# Side-chain changes in a nanobody against a Serratia ANR family regulator

The nanobody covers a largely helical surface of its target, an ANR family transcriptional regulator from Serratia, where nonpolar side chains lie among charged ones. All structures and outcomes described here are computed by a structural model and remain unverified by experiment.

Target, possibly one domain of the protein: MSTLSDETPLDMSDALTPQARLRAVMQQAAQFERDGLFDDATLCWQRGAELSARENERHWCEARALLCQKRGLRGDDVYTR

Starting nanobody: QVQLQESGGGLEQAGDSLRLSCAASGLTSSRYDMGWFRQAPGKEREFVAYISTSDGSTYYTNSVKGRFTISRDNAKNTVYLQMNSLKPEDTAVYYCARILNPVVVVEVGDAAYWGQGTQVTVSS

Modelled complex:
Amino acid sequence: MSTLSDETPLDMSDALTPQARLRAVMQQAAQFERDGLFDDATLCWQRGAELSARENERHWCEARALLCQKRGLRGDDVYTR
Amino acid sequence: QVQLQESGGGLEQAGDSLRLSCAASGLTSSRYDMGWFRQAPGKEREFVAYISTSDGSTYYTNSVKGRFTISRDNAKNTVYLQMNSLKPEDTAVYYCARILNPVVVVEVGDAAYWGQGTQVTVSS
Repeated sequence: MSTLSDETPLDMSDALTPQARLRAVMQQAAQFERDGLFDDATLCWQRGAELSARENERHWCEARALLCQKRGLRGDDVYTR
Repeated sequence: QVQLQESGGGLEQAGDSLRLSCAASGLTSSRYDMGWFRQAPGKEREFVAYISTSDGSTYYTNSVKGRFTISRDNAKNTVYLQMNSLKPEDTAVYYCARILNPVVVVEVGDAAYWGQGTQVTVSS
């Protein structure tokens, strides 16, 4: 049976430091944004803001979330065009 | 937009089996990691299981390993939770959700697009 620890490229992610966890979330958010999945990106950036310990990282995540939210509300998602 | 609808909940006796369904609409399920969570009365919502879109790997919380099985039918855009050997402590509202951050230890904050939930009650 699979466990949360058998995700091979990120086996180190099962023992993540808070900064490594935040980096993974930000990378996922950026990937959703690049893929045109703006609703997903919004939520993932908001999660990044929740996880940020530093004000500049939190502000960055909040700004990206807002920009993605605006794109999603306009129907810019790749699957809604 | 992504919309999720759970179904299949009910009243069961301990030792019985039950199968939950989660129908998804919006983006195709082939691009979604999906999971199940549950919330027992007076408790916080907790992770139960998820299935990875990339390789189909499955992940379970320890209390359900060996008893619950998550699966996906991409043609129907539906995720299932097969619950065998039910116990009274499995009593909860079960929610399906999209898992946005599958590469980290899955917490409620890593999930989104929650359905309305389906009640599962297991009597002894």

Numbering is sequential along each chain and follows no antibody scheme. Initially, the binder's CDR3 loop makes most of the contacts, including salt bridges to target Arg21, Asp40 and Arg47. Each variant is made from and compared with the current lead, and every changed residue belongs to the binder.

## Val103Met/Val104Pro/Val105Gly

In CDR3, Val103 grazes target Leu10 and Ala24, Val104 packs against Leu16, and Val105 makes a backbone hydrogen bond to Arg21. The trio is a probable improvement on this target and becomes the current lead.

The binder shifts. Met103 rests on target Leu16 and Arg21, Pro104 contacts Leu4, Leu10, Asp14 and Leu16, and both Pro104 and Gly105 make backbone hydrogen bonds to Arg21. Binder Lys65 gains a salt bridge to target Asp11. Proline and glycine may favor a suitable turn, though no change is isolated.

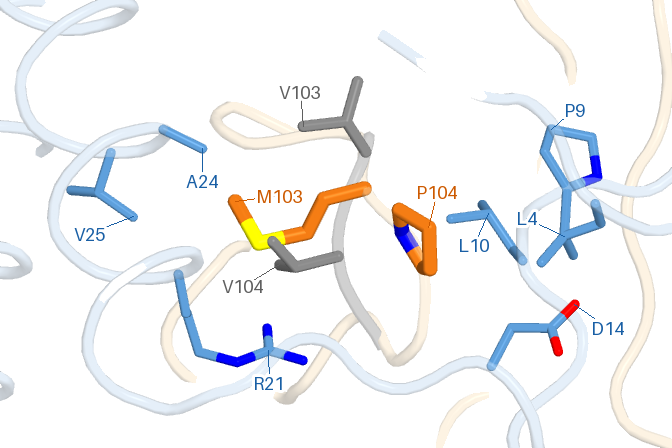
Val104Pro and Val103Met near target Leu10, Asp14 and Arg21, with old side chains gray, new ones orange and target residues blue. Throughout, dashed lines are the polar contacts of just the one model drawn; the text goes by what most predictions agree on, which may be fewer bonds.

## Asn101Leu/Ala112Leu

In CDR3, Asn101 packs against target Val25 and Ala112 lightly touches Leu43. The predicted effect of the pair on binding is strongly negative. The model cannot place the binder reliably, perhaps because a leucine crowds the loop.

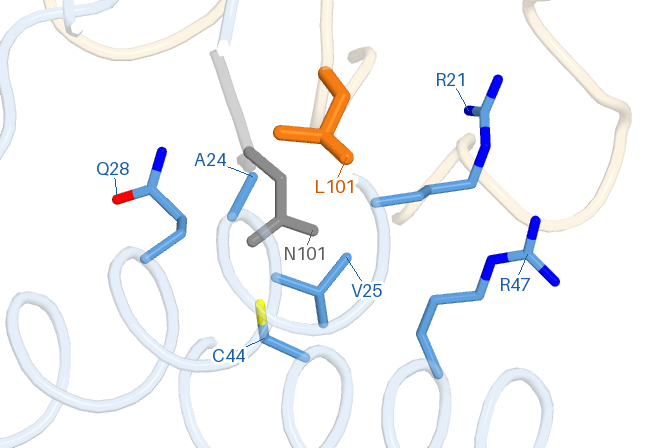
Asn101Leu near target Val25, Gln28, Cys44 and Arg47.

## Thr58His/Met103Tyr/Asp110Ala

Thr58 in CDR2 skims target Thr8, Met103 lies on Leu16 and Arg21, and Asp110 in CDR3 pairs with Arg21 and Arg47. The prediction is sharply reduced binding. No dependable pose emerges. Removing a carboxylate between two arginines is a plausible cause, as is the rigid bulk of tyrosine.

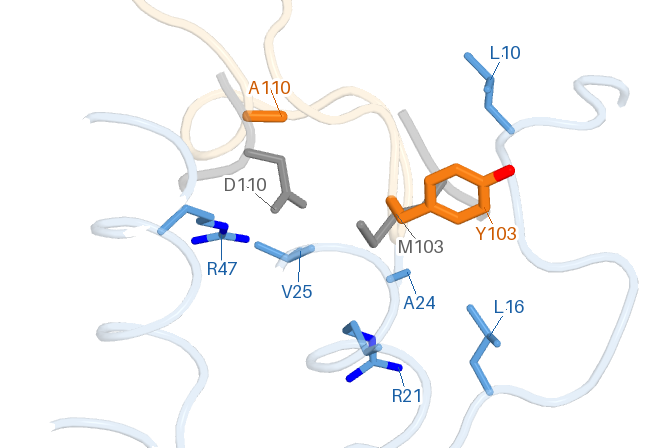
Met103Tyr and Asp110Ala near target Leu16, Arg21 and Arg47.

## Tyr59Glu/Leu100Pro/Tyr113Lys

Tyr59 in CDR2 contacts target Pro9 and Leu10. In CDR3, Leu100 packs against target Phe32, Asp40 and Leu43, while Tyr113 hydrogen-bonds to Asp40 and leans on Leu43. In short, the variant is predicted to be far worse.

Glu59 has no stable partner, and Pro100 and Lys113 retain only Leu43. The shifted binder gains contacts with target Gln28, Arg47 and Tyr79 but loses the Lys65 bridge. Poorer coverage of the Phe32 and Asp40 patch may outweigh the gains.

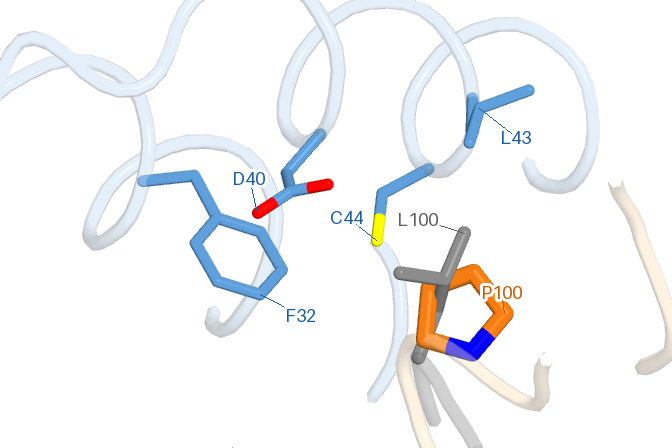
Leu100Pro beside target Phe32, Asp40, Leu43 and Cys44.

## Thr58Ile/Met103Ile

Thr58 brushes target Thr8, and Met103 packs against Leu16 and Arg21. On this target the pair is probably a wash, and the current lead stands.

Ile58 makes no lasting contact, and the pose moves, breaking the Lys65 bridge. Ile103 keeps methionine's partners, suggesting that another aliphatic side chain can serve here.

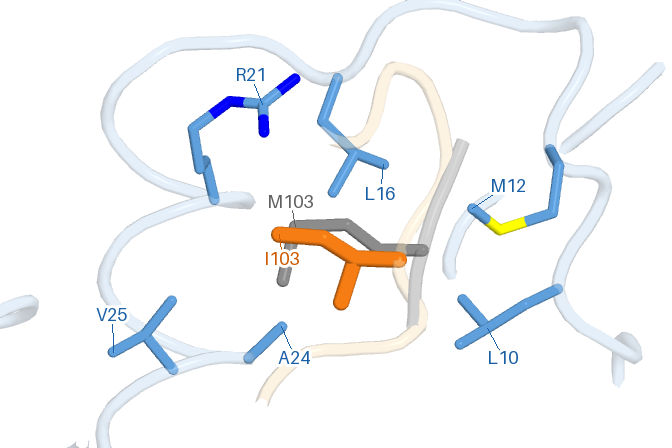
Met103Ile near target Leu16, Arg21 and Ala24.

## Leu100Trp/Gly105Asn/Gly109Tyr

Leu100 covers target Phe32, Asp40 and Leu43, the Gly105 backbone bonds to Arg21, and Gly109 in CDR3 just reaches Arg47. The modelled effect on binding is severely negative, with no credible placement of the binder. All three changes add volume, and replacing glycines may also restrict the loop's shape.

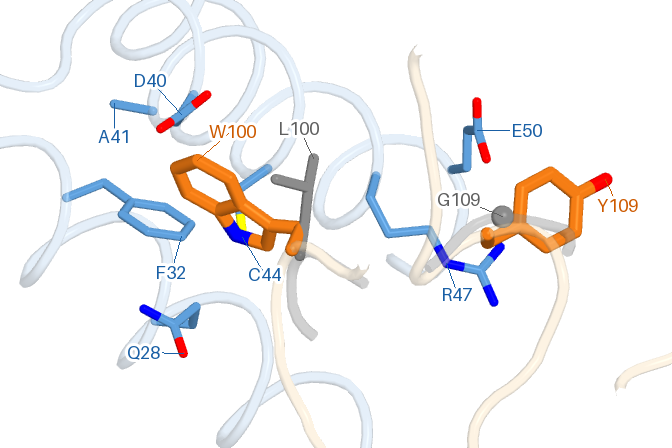
Leu100Trp and Gly109Tyr, superimposed on the current lead's pose, near target Phe32, Asp40 and Arg47.

## Pro102Phe/Glu107Met/Tyr113Phe

In CDR3, Pro102 grazes target Gln28, Glu107 forms a salt bridge with Arg47, and Tyr113 contacts Asp40 and Leu43. These changes are expected to reduce binding greatly. The pose becomes uncertain. The variant gives up a ring constraint, a charge and a hydroxyl, any of which could matter.

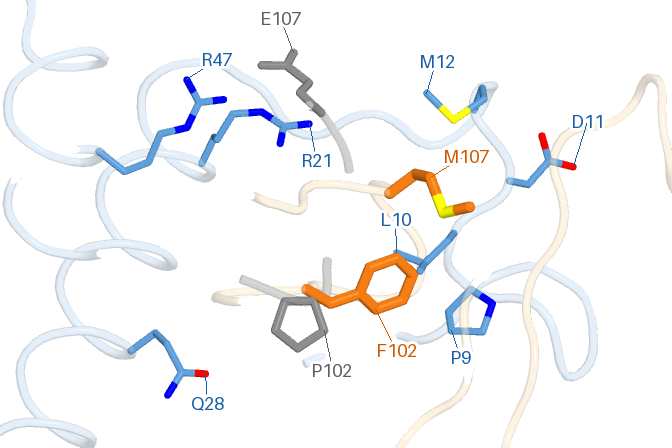
Glu107Met and Pro102Phe, overlaid on the current lead's pose, near target Arg21, Gln28 and Arg47.

## Tyr32Phe/Tyr50Leu/Tyr59Trp

Tyr32 in CDR1 has no steady partner. In CDR2, Tyr50 touches target Leu10, and Tyr59 touches Pro9 and Leu10. In a word, the prediction is neutral.

The binder moves, the Lys65 bridge opens, and none of the new residues holds a contact. Packing by CDR2 against the target's N-terminal stretch therefore seems dispensable.

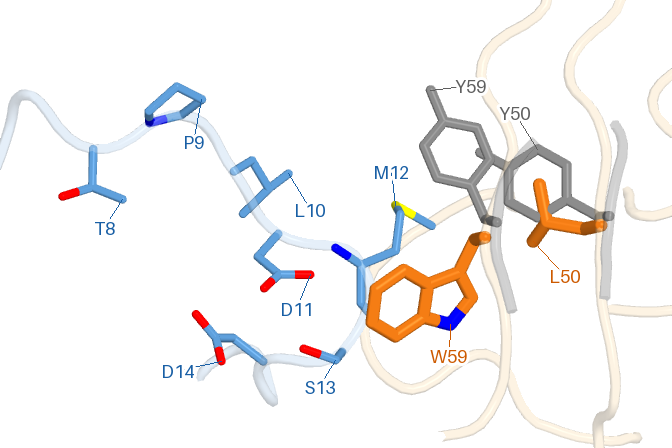
Tyr59Trp and Tyr50Leu near target Pro9, Leu10 and Asp11.

## Tyr59Arg

This single change replaces the ring lying against target Pro9 and Leu10. Its probable result on the target is little difference. Arg59 finds no stable partner and the Lys65 bridge is lost as the pose shifts, so neither the ring nor the bridge appears important.

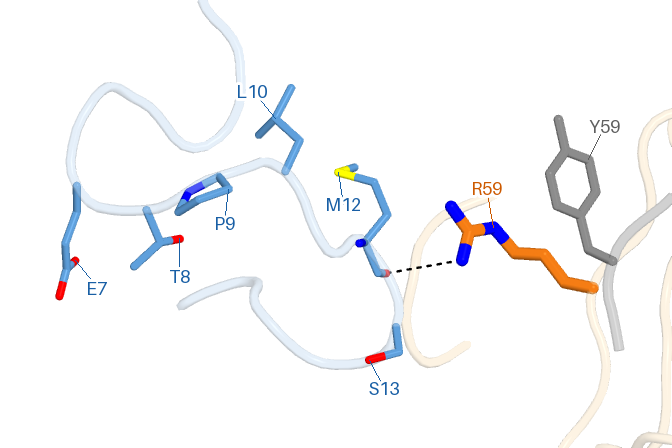
Tyr59Arg near target Glu7, Pro9 and Leu10.

## Arg31Asn/Asn101Leu

Arg31 in CDR1 has no consistent contact, and Asn101 sits against target Val25. The computed effect on binding is negative.

Asn31 hydrogen-bonds to target Asp35, Leu101 contacts Val25, Gln28, Cys44 and Arg47, and binder Tyr32 reaches target Phe32. However, the shift costs the Lys65 bridge and that between binder Arg98 and target Asp40. The added contacts may come at the expense of overall fit.

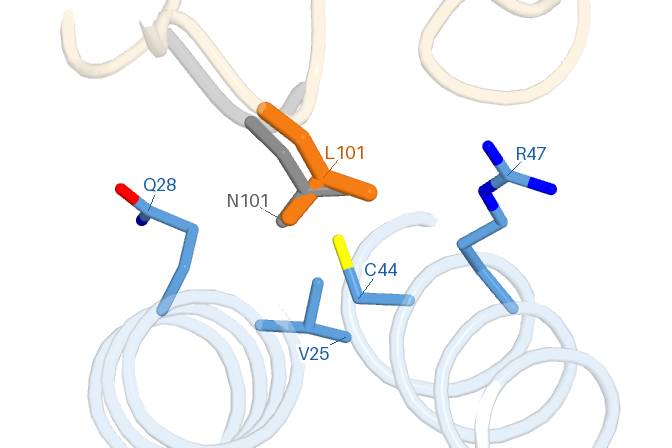
Asn101Leu, in the variant with Arg31Asn, near target Val25, Gln28 and Arg47.

## Asn101Leu

Here Asn101, the neighbor of target Val25, changes alone. The model predicts reduced binding.

Leu101 again reaches target Gln28, Cys44 and Arg47 as well as Val25, the binder shifts, and the Lys65 bridge opens. That bridge is also lost in neutral variants, so a likelier explanation is that leucine suits these partly polar surroundings less well than asparagine.

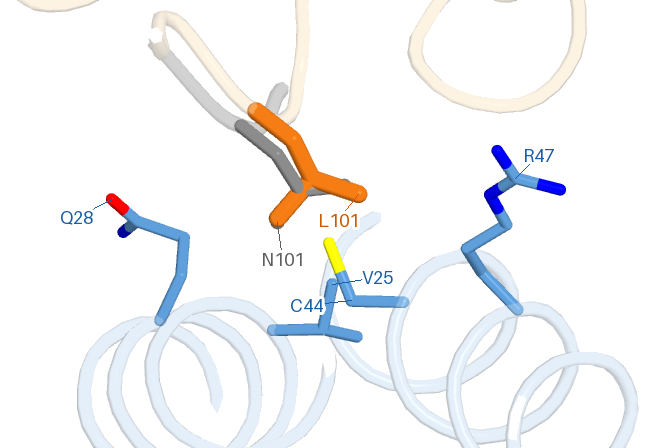
Asn101Leu alone among target Val25, Gln28, Cys44 and Arg47.

## Ala112Leu

Ala112 makes only glancing contact with target Leu43. Put briefly, leucine here is predicted to be much worse. No reliable pose remains, which suggests limited room at the base of CDR3. This change could by itself account for the result of Asn101Leu/Ala112Leu.

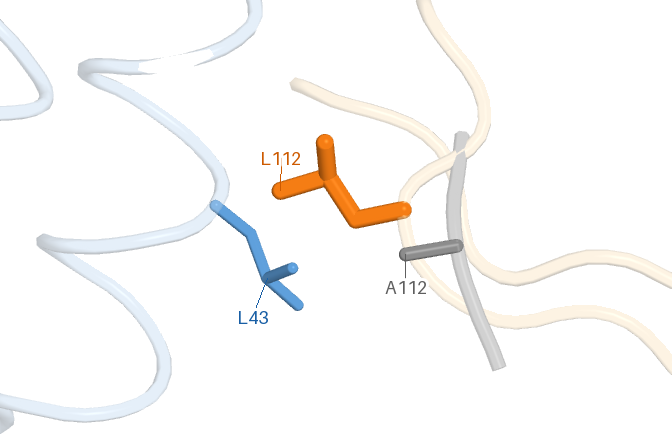
Ala112Leu beside target Leu43.

## Asp33Val

Asp33 in CDR1 has no steady contact with the target. The change is a probable improvement and is carried forward.

Val33 has no stable partner either. The pose adjusts so that binder Ser29 meets target Leu37, while Pro104 leaves Leu16. The contacts do not clearly explain the gain, which may reflect an indirect effect on the loops.

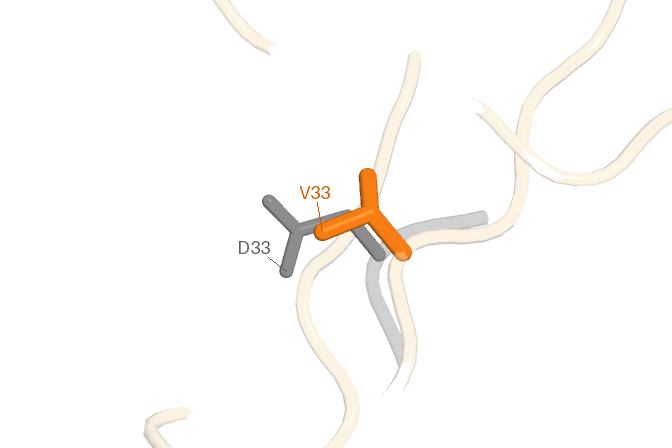
Asp33Val, with no target residue close enough to draw.

## Ser30Arg/Pro104Val/Asp110Leu

Ser30 in CDR1 skims target Tyr79, Thr80 and Arg81. Pro104 contacts target Asp14 and Arg21, and Asp110 pairs with Arg47. The expected effect on binding is strongly negative, and the model settles on no trustworthy pose. Loss of the Asp110 charge is again a suspect, alongside loss of proline's rigidity and a new positive charge near target Arg81.

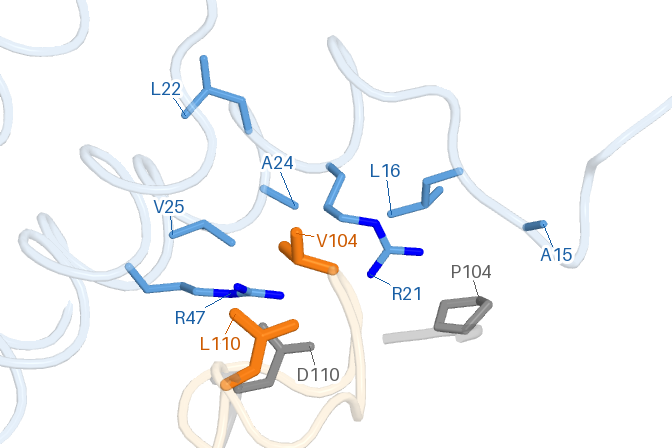
Pro104Val and Asp110Leu, superimposed on the current lead's pose, near target Leu16, Arg21 and Arg47.

## Val33Thr/Asn101Leu/Met103Ile

Val33 has no regular partner, Asn101 touches target Val25, and Met103 packs against Leu16 and Arg21. The prediction is a large reduction in binding.

Thr33 stays unengaged, Leu101 contacts target Val25 and Gln28, and Ile103 keeps methionine's partners. Leu101, unfavorable alone, probably contributes, but the contacts do not explain the size of the drop.

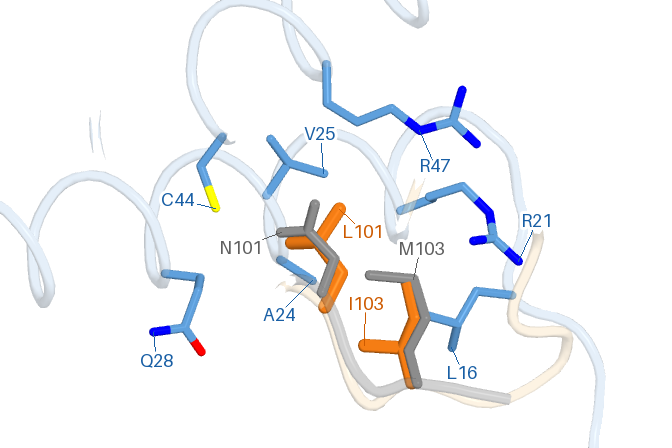
Asn101Leu and Met103Ile near target Leu16, Arg21, Val25 and Gln28.

## Gly105Asn/Tyr113Val

Gly105 bonds through its backbone to target Arg21, and Tyr113 engages Asp40 and Leu43. Summed up, the pair is predicted to be far worse.

Asn105 preserves the backbone bond and adds target Ala15. Val113 loses both partners, and binder Ser29 leaves target Leu37. Valine's short reach and missing hydroxyl are the more evident liabilities, although the changes are not tested separately.

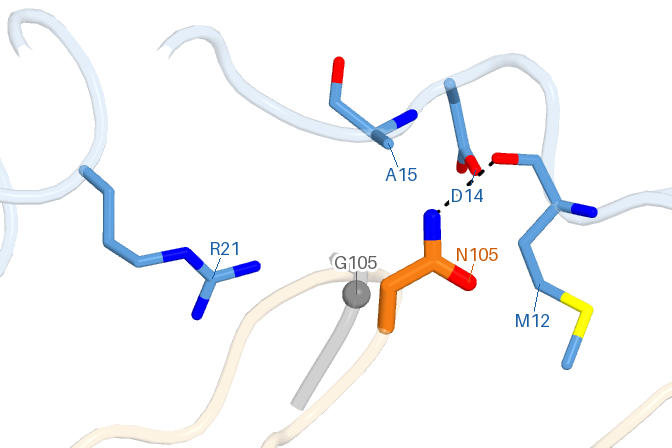
Gly105Asn near target Asp14, Ala15 and Arg21, with the previous binder overlaid on the new pose.

## Thr28Lys/Arg98Lys

Thr28 in CDR1 lightly touches target Leu37, Val78, Tyr79 and Thr80, and Arg98 in CDR3 pairs with Asp40. The two lysines are a probable improvement on this target, and the variant becomes the current lead.

Lys28 packs against target Asp77 and Tyr79, forms a salt bridge with Asp77, and makes a backbone-to-backbone hydrogen bond with Thr80. Lys98 retains the Asp40 bridge. A long, positive side chain anchoring the target's C-terminal loop is a plausible explanation, though Lys98 may also contribute.

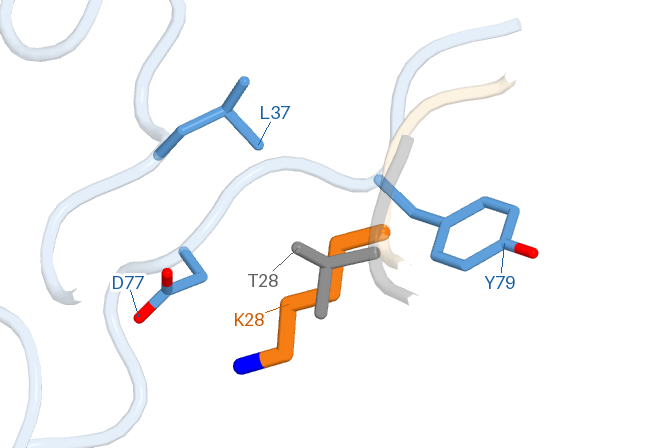
Thr28Lys near target Leu37, Asp77 and Tyr79.

## Leu100Val/Tyr113Trp

Leu100 packs against target Phe32, Asp40 and Leu43, and Tyr113 contacts the latter two. The predicted effect on binding is negative, so the current lead stands.

Val100 reaches only target Leu43 and Cys44. Trp113 rests on target Asp39 and Leu43 without the hydrogen bond to Asp40. Binder Glu107 regains a bridge to target Arg21, which apparently cannot offset these losses.

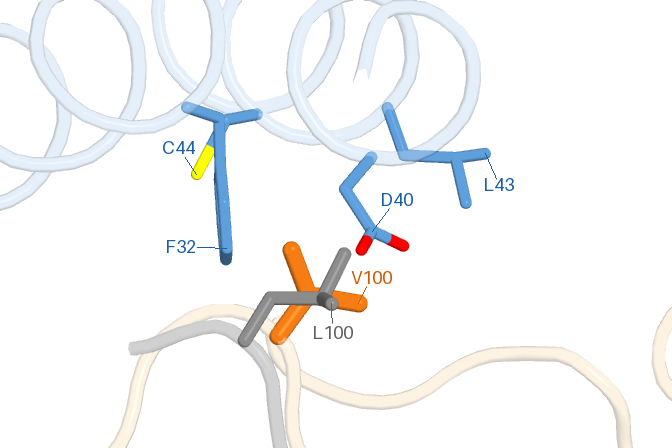
Leu100Val beside target Phe32, Asp40, Leu43 and Cys44.

## The resulting design

The best design combines Thr28Lys/Asp33Val/Arg98Lys/Val103Met/Val104Pro/Val105Gly. Its interface is modelled with confidence, and it is predicted to bind far better than the starting nanobody.

Final sequence: QVQLQESGGGLEQAGDSLRLSCAASGLKSSRYVMGWFRQAPGKEREFVAYISTSDGSTYYTNSVKGRFTISRDNAKNTVYLQMNSLKPEDTAVYYCAKILNPMPGVEVGDAAYWGQGTQVTVSS

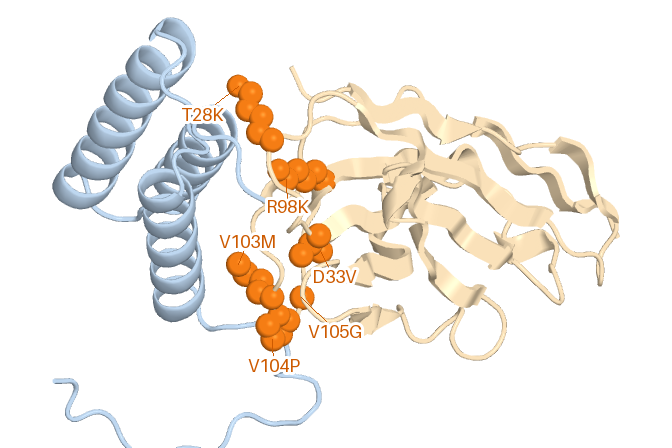
The whole final complex, with the target pale blue, the binder pale orange, and side chains that differ from the start as orange spheres.

## What the target wants from a binder

The predictions favor an interface carried by CDR3 with matched charges: acidic binder residues at 107 and 110 facing target Arg21 and Arg47, and a basic residue at 98 facing Asp40. Binder Leu100 supplies nonpolar packing on target Phe32 and Leu43, and Tyr113 offers a ring for Leu43 and a hydrogen bond for Asp40. Every variant altering 100, 107, 110 or 113 is predicted to bind less well, though each carries other changes too.

Around target Leu16 and Arg21, the model favors an aliphatic residue at binder 103 followed by proline and glycine, whose backbone bonds to Arg21. In CDR1, it favors lysine at 28 for target Asp77 and Tyr79, with Ser29 and Ser30 hydrogen-bonding to Thr80 and Arg81, and valine over aspartate at 33. Binder position 59 and the Lys65 bridge appear to matter little.

The clearest changes to avoid are leucine at 112 and at 101, each unfavorable alone, with alanine and asparagine preferred. The predictions also caution against removing the CDR3 carboxylates or adding several bulky residues to that loop at once.